# Side-chain replacements in a nanobody designed against a cyanobacterial FHA domain

## Sequences and site

Target, an FHA domain-containing protein from Cyanophyceae: MSQPTQPDSVTQLQAHQPRLVHVRTGTVVQIPRHQNVLLMGKPNDHLPPDINVAVFPDADVVSRIHARLVVQDAQLAIEDMGSTNGTYVNGQRLRPGERCSLQVGDWIALGKEDKVTFLLQQE

Starting nanobody (VHH): QVQLVETGGGLVQAGGSLRLSCVASGGTSSIATMGWFRQAPGKERDFVAGILKSSTITYYQDSVKGRFTISRDNAKNTVYLQMNSLKPEDTAVYYCKARTRITDGYARERAVWGRGTLVTVSS

The site comprised target strand residues, including V21, W107 and L119, the loops carrying N90, Q92 and E98 to V104, and the helical residue H16. Residues are numbered sequentially along each chain, not by an antibody scheme. All structures and binding changes described here were computed, and none was measured.

Each mutant was made from, and compared with, the best design up to that point, called the parent sequence. All replacements were in the nanobody, and target residues are labelled as such.

## CDR3 and the CDR2 contact with the target strands

Y106I, in CDR3, left predicted affinity about the same. The tyrosine had rested against target R99, which the smaller isoleucine only grazed, while framework F47 gained contact with target G105. The aromatic ring appeared to contribute little, and the parent sequence was kept.

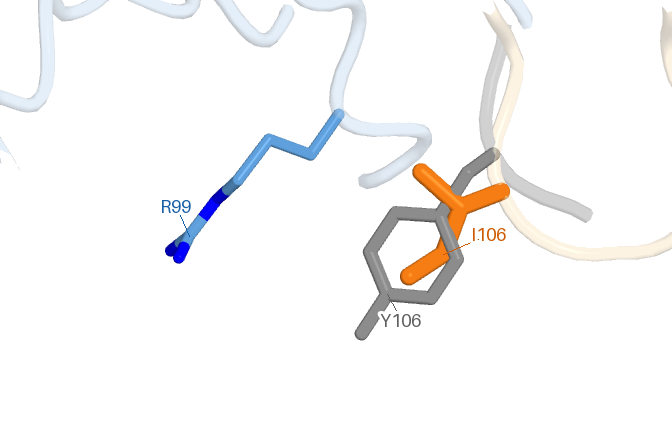
Y106I beside target R99, with the old side chain in gray, the new one in orange and target residues in blue, as in all close-ups. Throughout, dashed lines are the polar contacts of just the one model drawn; the discussion ignores those that don't recur across predictions.

With Y59E/R110H, predicted affinity fell sharply, and the nanobody could not be placed reliably on the target. Y59 of CDR2 had covered target V21, V23, W107 and L119, whereas R110 of CDR3 had made no stable contact. A carboxylate on that nonpolar patch was the likelier cause, although this pair did not separate the two replacements.

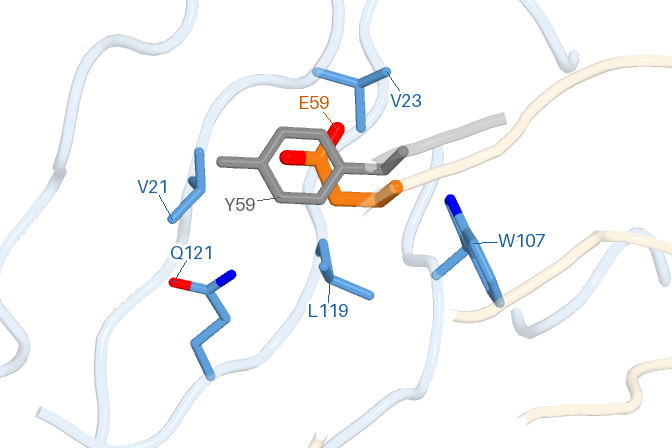
Y59E with target V21, V23, W107, L119 and Q121.

A32I/Y59K also produced a large fall in predicted affinity, with no dependable model of the complex. A32 of CDR1 had touched target N90, and isoleucine added branched bulk there. Lysine at 59 offered the nonpolar patch a flexible, positively charged chain in place of a flat ring. Either replacement could have contributed.

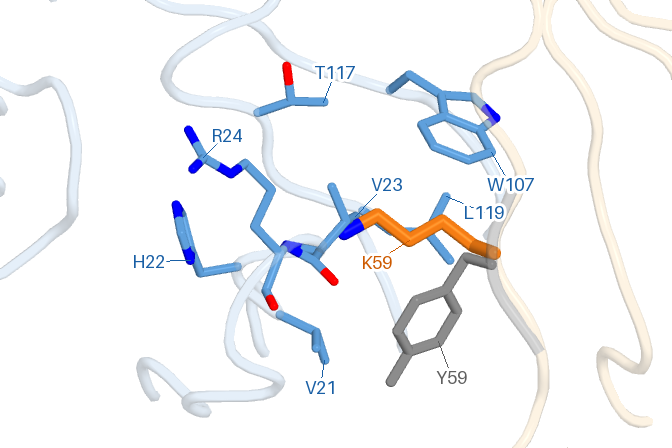
Y59K, laid onto the earlier design's pose, with target residues including V21, V23, W107 and L119.

Y59H lowered predicted affinity steeply and left the binding orientation uncertain, showing that a change at 59 alone was enough to do so. Histidine retained an aromatic ring, but a smaller and more polar one, which probably could not cover the surface from target V21 to W107 as tyrosine had.

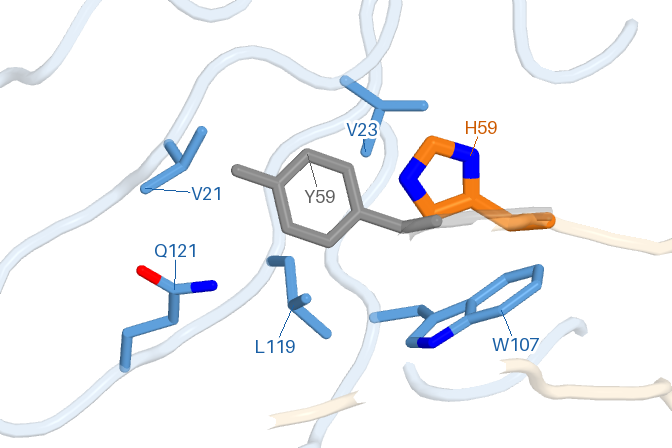
Y59H with target V21, V23, W107, L119 and Q121.

For the CDR3 mutant R101G/A107P, predicted affinity fell far below that of the parent sequence, and no trustworthy complex emerged. R101 had lain against target Q92 and formed a salt bridge with target E98. A107 had touched target E98 and C100 and hydrogen bonded through its backbone to target E98 and R99. Glycine removed the charge, while proline removed a backbone NH and restricted the loop, so the loss could not be assigned to either.

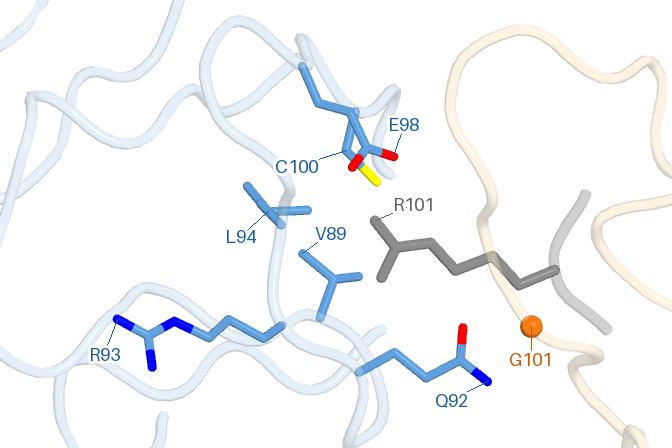
R101G with target residues including Q92, L94 and E98.

## CDR2 beside target W107, and CDR3 position 105

I57L, in CDR2, raised predicted affinity greatly. Leucine kept the isoleucine's contacts with target W107 and D114 and also reached target T117. The two side chains are isomers, so the benefit probably came from shape, with leucine branching farther from the backbone. Elsewhere, T33 gained a hydrogen bond to target W107, F47 met target G105 and I102 met target Q92, while nanobody R99 lost its hydrogen bond to target Q103. This mutant became the parent sequence.

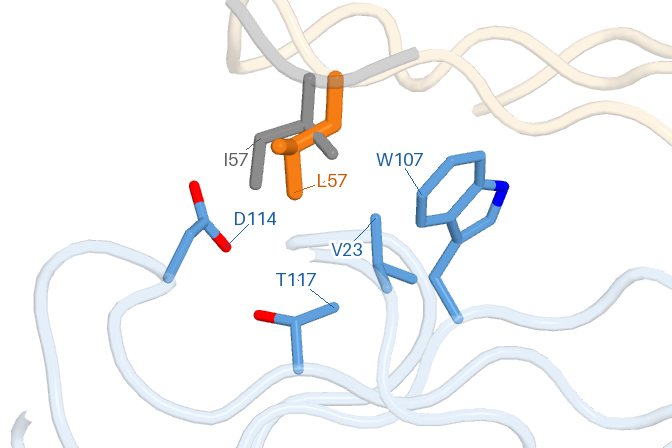
I57L with target V23, W107, D114 and T117.

Predicted affinity was essentially unchanged by G105D in CDR3. The glycine had only brushed target R95 and E98, and the aspartate made no lasting contact. The added charge evidently found no partner, and the replacement was not retained.

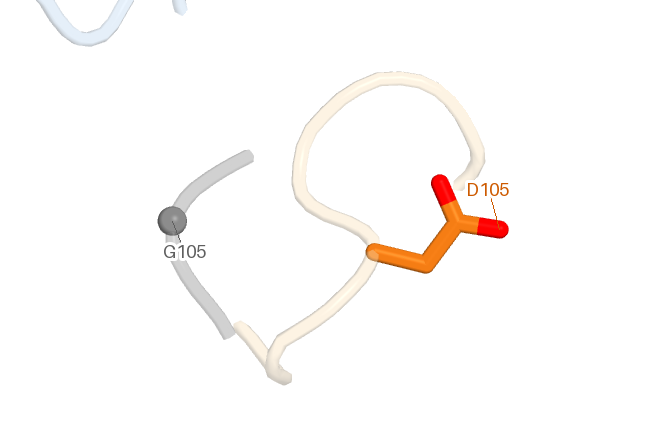
G105D, with the old binder laid onto the new pose and no target residue close enough to be drawn.

Y59L caused a steep fall in predicted affinity, and the complex could no longer be modelled with confidence. In this parent sequence the tyrosine lay against target V21, W107 and L119. Leucine was nonpolar yet did not substitute for it. Together with the charged and histidine variants, this suggested that the patch required the breadth of a large aromatic side chain.

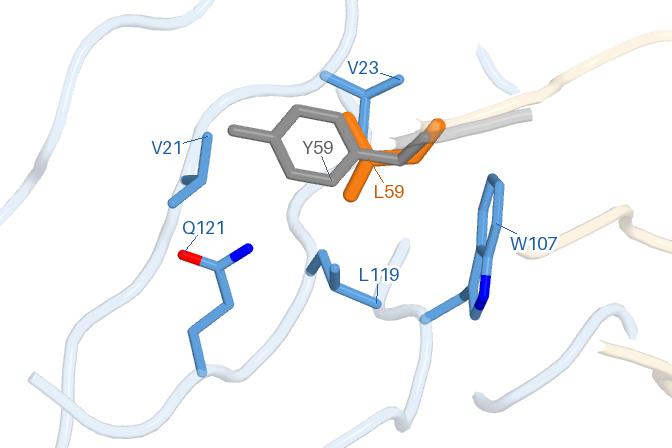
Y59L with target V21, V23, W107, L119 and Q121.

After L52I, also in CDR2, predicted affinity fell heavily and the nanobody's placement became unreliable. L52 had fitted against target N90 and W107. Moving the branch next to the backbone may have spoiled that fit or disturbed the loop. As at 57, leucine was preferred to its isomer.

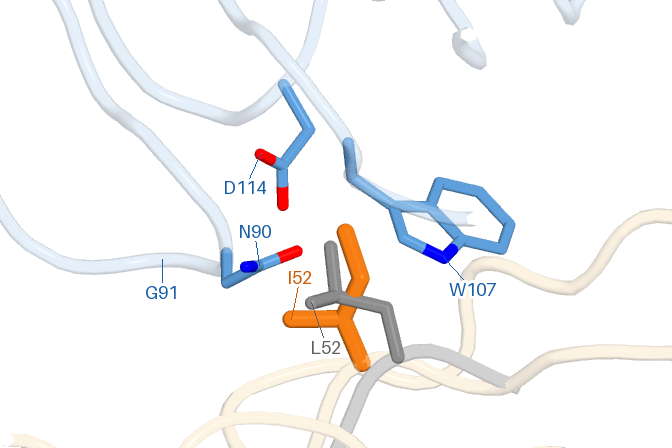
L52I with target N90, G91, W107 and D114.

## Around target N90 and Q92

Predicted affinity rose with E109Q in CDR3. In the parent sequence, the glutamate had touched and hydrogen bonded to target S101, with a backbone hydrogen bond to target Q103. Glutamine instead lay against target N90 and hydrogen bonded to it and to the backbone of target V89. An amide can donate hydrogen bonds as well as accept them, which plausibly suited this neutral, polar pocket. Although the T33 bond to target W107 and the I102 contact with target Q92 were lost, E109Q was carried forward alongside I57L.

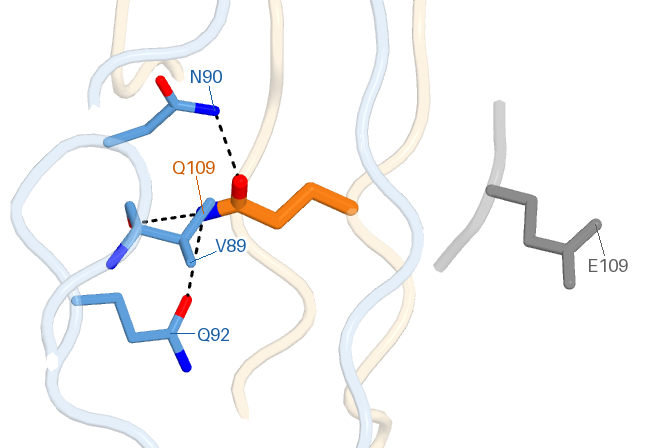
E109Q, with the old binder laid onto the new pose, beside target V89, N90 and Q92.

R108A made no appreciable difference to predicted affinity. This CDR3 arginine had only skimmed target Q75 and S101, and alanine had no persistent contact. The long, charged side chain seemed dispensable, but the parent sequence stayed as it was.

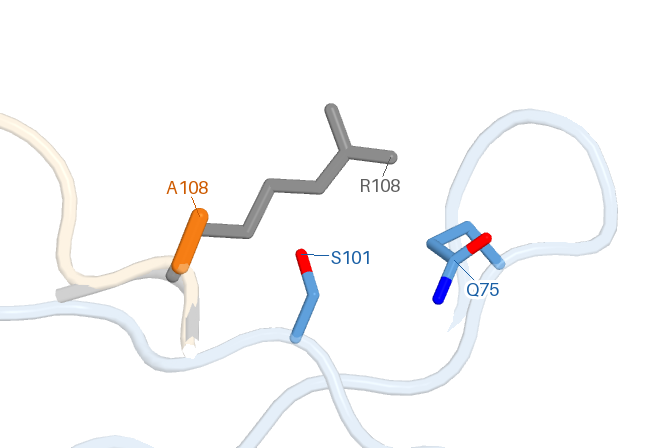
R108A with target Q75 and S101.

The CDR1 pair A32L/T33S brought a rise in predicted affinity. Leucine kept the alanine's contact with target N90 and extended to target Q92. Serine gave up the threonine's contact with target W107, but stayed against target N90 and hydrogen bonded to it. Nanobody R99 also settled against target D106, and the nanobody G105 backbone bonded to target R95, while F47 lost contact with target Q121. More coverage at 32 and a less hindered hydroxyl at 33 may both have helped, but neither was tested alone. Both entered the parent sequence.

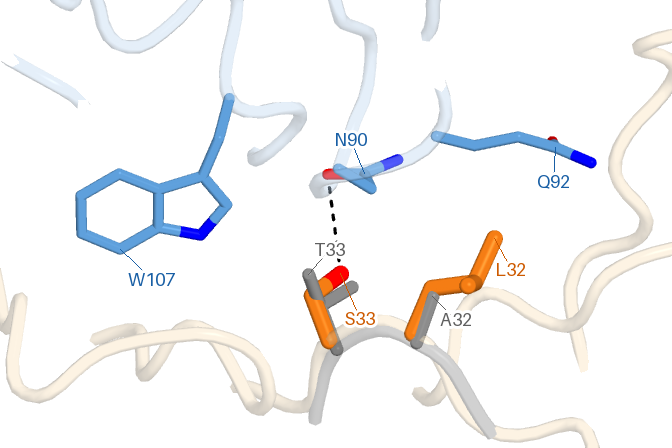
A32L/T33S with target N90, Q92 and W107.

With L32V/L52G, predicted affinity fell markedly. Valine still reached target N90 and Q92, but glycine at 52 lost the leucine's contacts with target N90 and W107. Framework E44 also parted from target H16 and Q109 lost a hydrogen bond to target Q92, although nanobody R99 gained one to target Q103. Given the L52I result, removal of L52 was the more probable cause, though a contribution from L32V was not excluded.

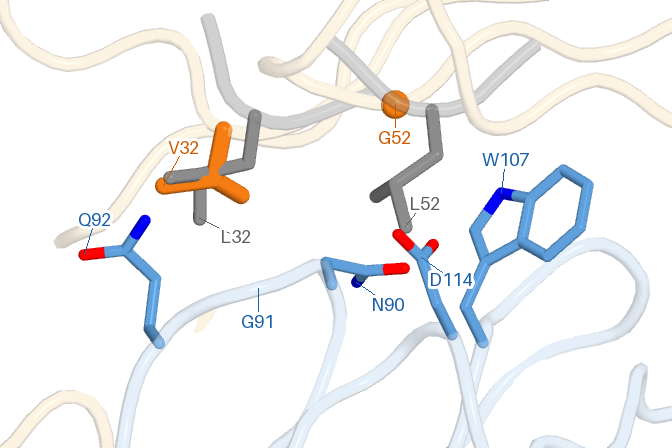
L32V/L52G with target N90, G91, Q92, W107 and D114.

## CDR3 and its neighbours along target residues 95 to 107

A107Y, in CDR3, had little effect on predicted affinity and was not adopted. The alanine had touched target E98 and bonded to it through its backbone, whereas tyrosine made no stable contact. The nanobody G105 bond to target R95 and the E44 packing against target H16 also disappeared, while W113 met target Q6. The contacts did not clearly explain why these losses were tolerated.

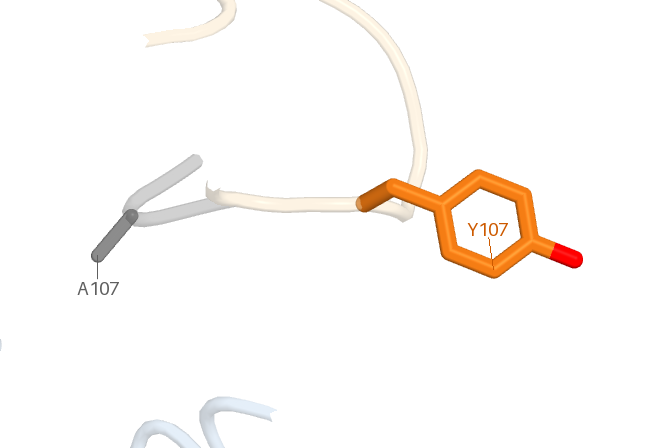
A107Y, with the old binder laid onto the new pose and no target residue near enough to be drawn.

For I51L/A111H, predicted affinity stayed level, and the parent sequence was retained. Either isomer at 51 in CDR2 made only glancing contact with target W107. In CDR3, histidine turned the alanine's marginal contact with target Q103 into packing and a hydrogen bond, but nanobody R99 lost its packing against target D106. The gain and loss may have offset each other.

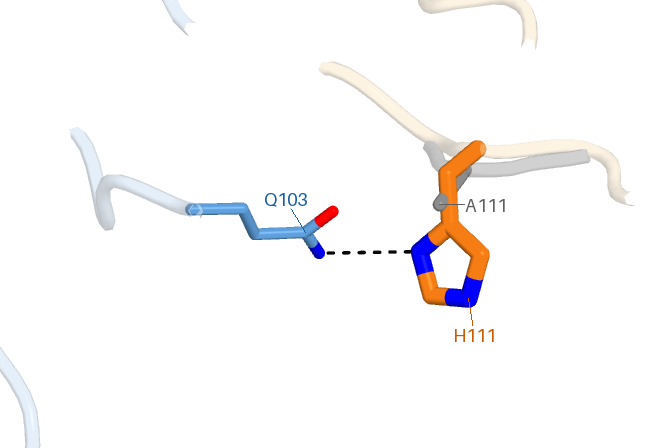
A111H with target Q103.

Y106L neither raised nor lowered predicted affinity appreciably, and was not kept. The tyrosine now only grazed target E98, and leucine lightly touched target R95 and E98. As with Y106I, the result suggested that this CDR3 side chain was peripheral to the interface.

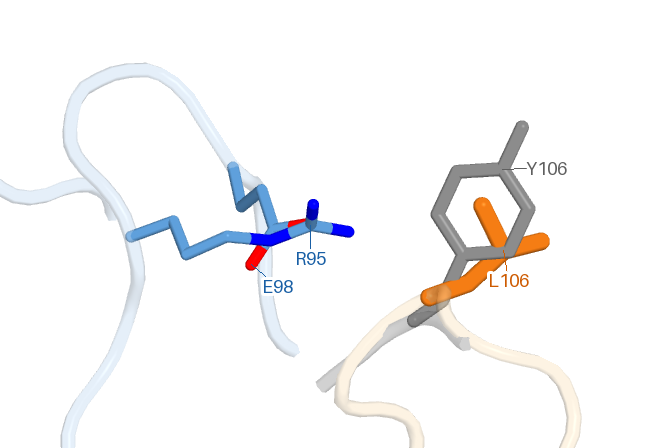
Y106L, with the old binder laid onto the new pose, beside target R95 and E98.

S33Y/Q109Y led to a large fall in predicted affinity. Tyrosine at 33 in CDR1 spread across target N90, G105, D106 and W107, hydrogen bonding to target D106 and to the backbone of target G105 and D106, but lost the serine's bond to target N90. Tyrosine at 109 in CDR3 lay against target V89 and C100 without the glutamine's bonds to target V89, N90 and Q92. The new contacts apparently did not compensate for dismantling the polar network around target N90, although the two replacements were not separated.

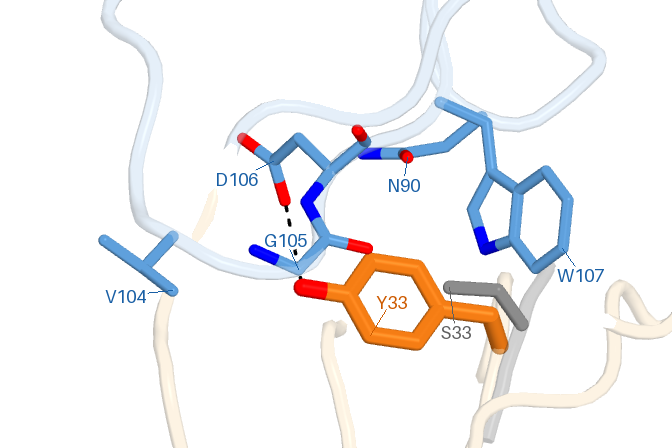
S33Y with target N90, V104, G105, D106 and W107.

## The resulting interface

The best design was A32L/T33S/I57L/E109Q. Its predicted affinity was far above that of the starting nanobody, and its interface was modelled with confidence.

Final sequence: QVQLVETGGGLVQAGGSLRLSCVASGGTSSILSMGWFRQAPGKERDFVAGILKSSTLTYYQDSVKGRFTISRDNAKNTVYLQMNSLKPEDTAVYYCKARTRITDGYARQRAVWGRGTLVTVSS

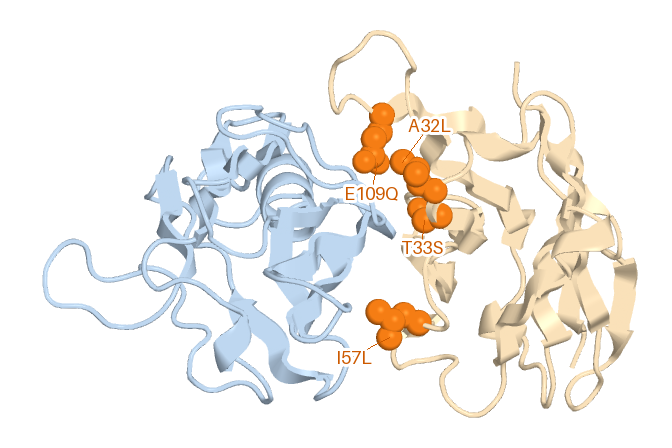
The final complex, with the target in pale blue, the nanobody in pale orange and side chains that differ from the start as orange spheres.

The predictions favored closely fitted nonpolar side chains in CDR2: tyrosine at 59 over target V21, V23, W107 and L119, leucine at 52 against target N90 and W107, and leucine at 57 reaching target T117. Around target N90 and Q92, they favored neutral hydrogen-bonding groups, with glutamine at 109 and, as a pair, serine at 33 beside leucine at 32.

Nanobody F37, E44, F47, K97 and R99 supplied further contacts, including the R99 salt bridge with target D106, but were never replaced. Positions 105 to 108 tolerated the single replacements tried without any predicted gain. The predictions argued against smaller or charged residues at 59, isoleucine or glycine at 52, the combination R101G/A107P, and tyrosines at both 33 and 109, where added bulk came at the expense of hydrogen bonds to target N90.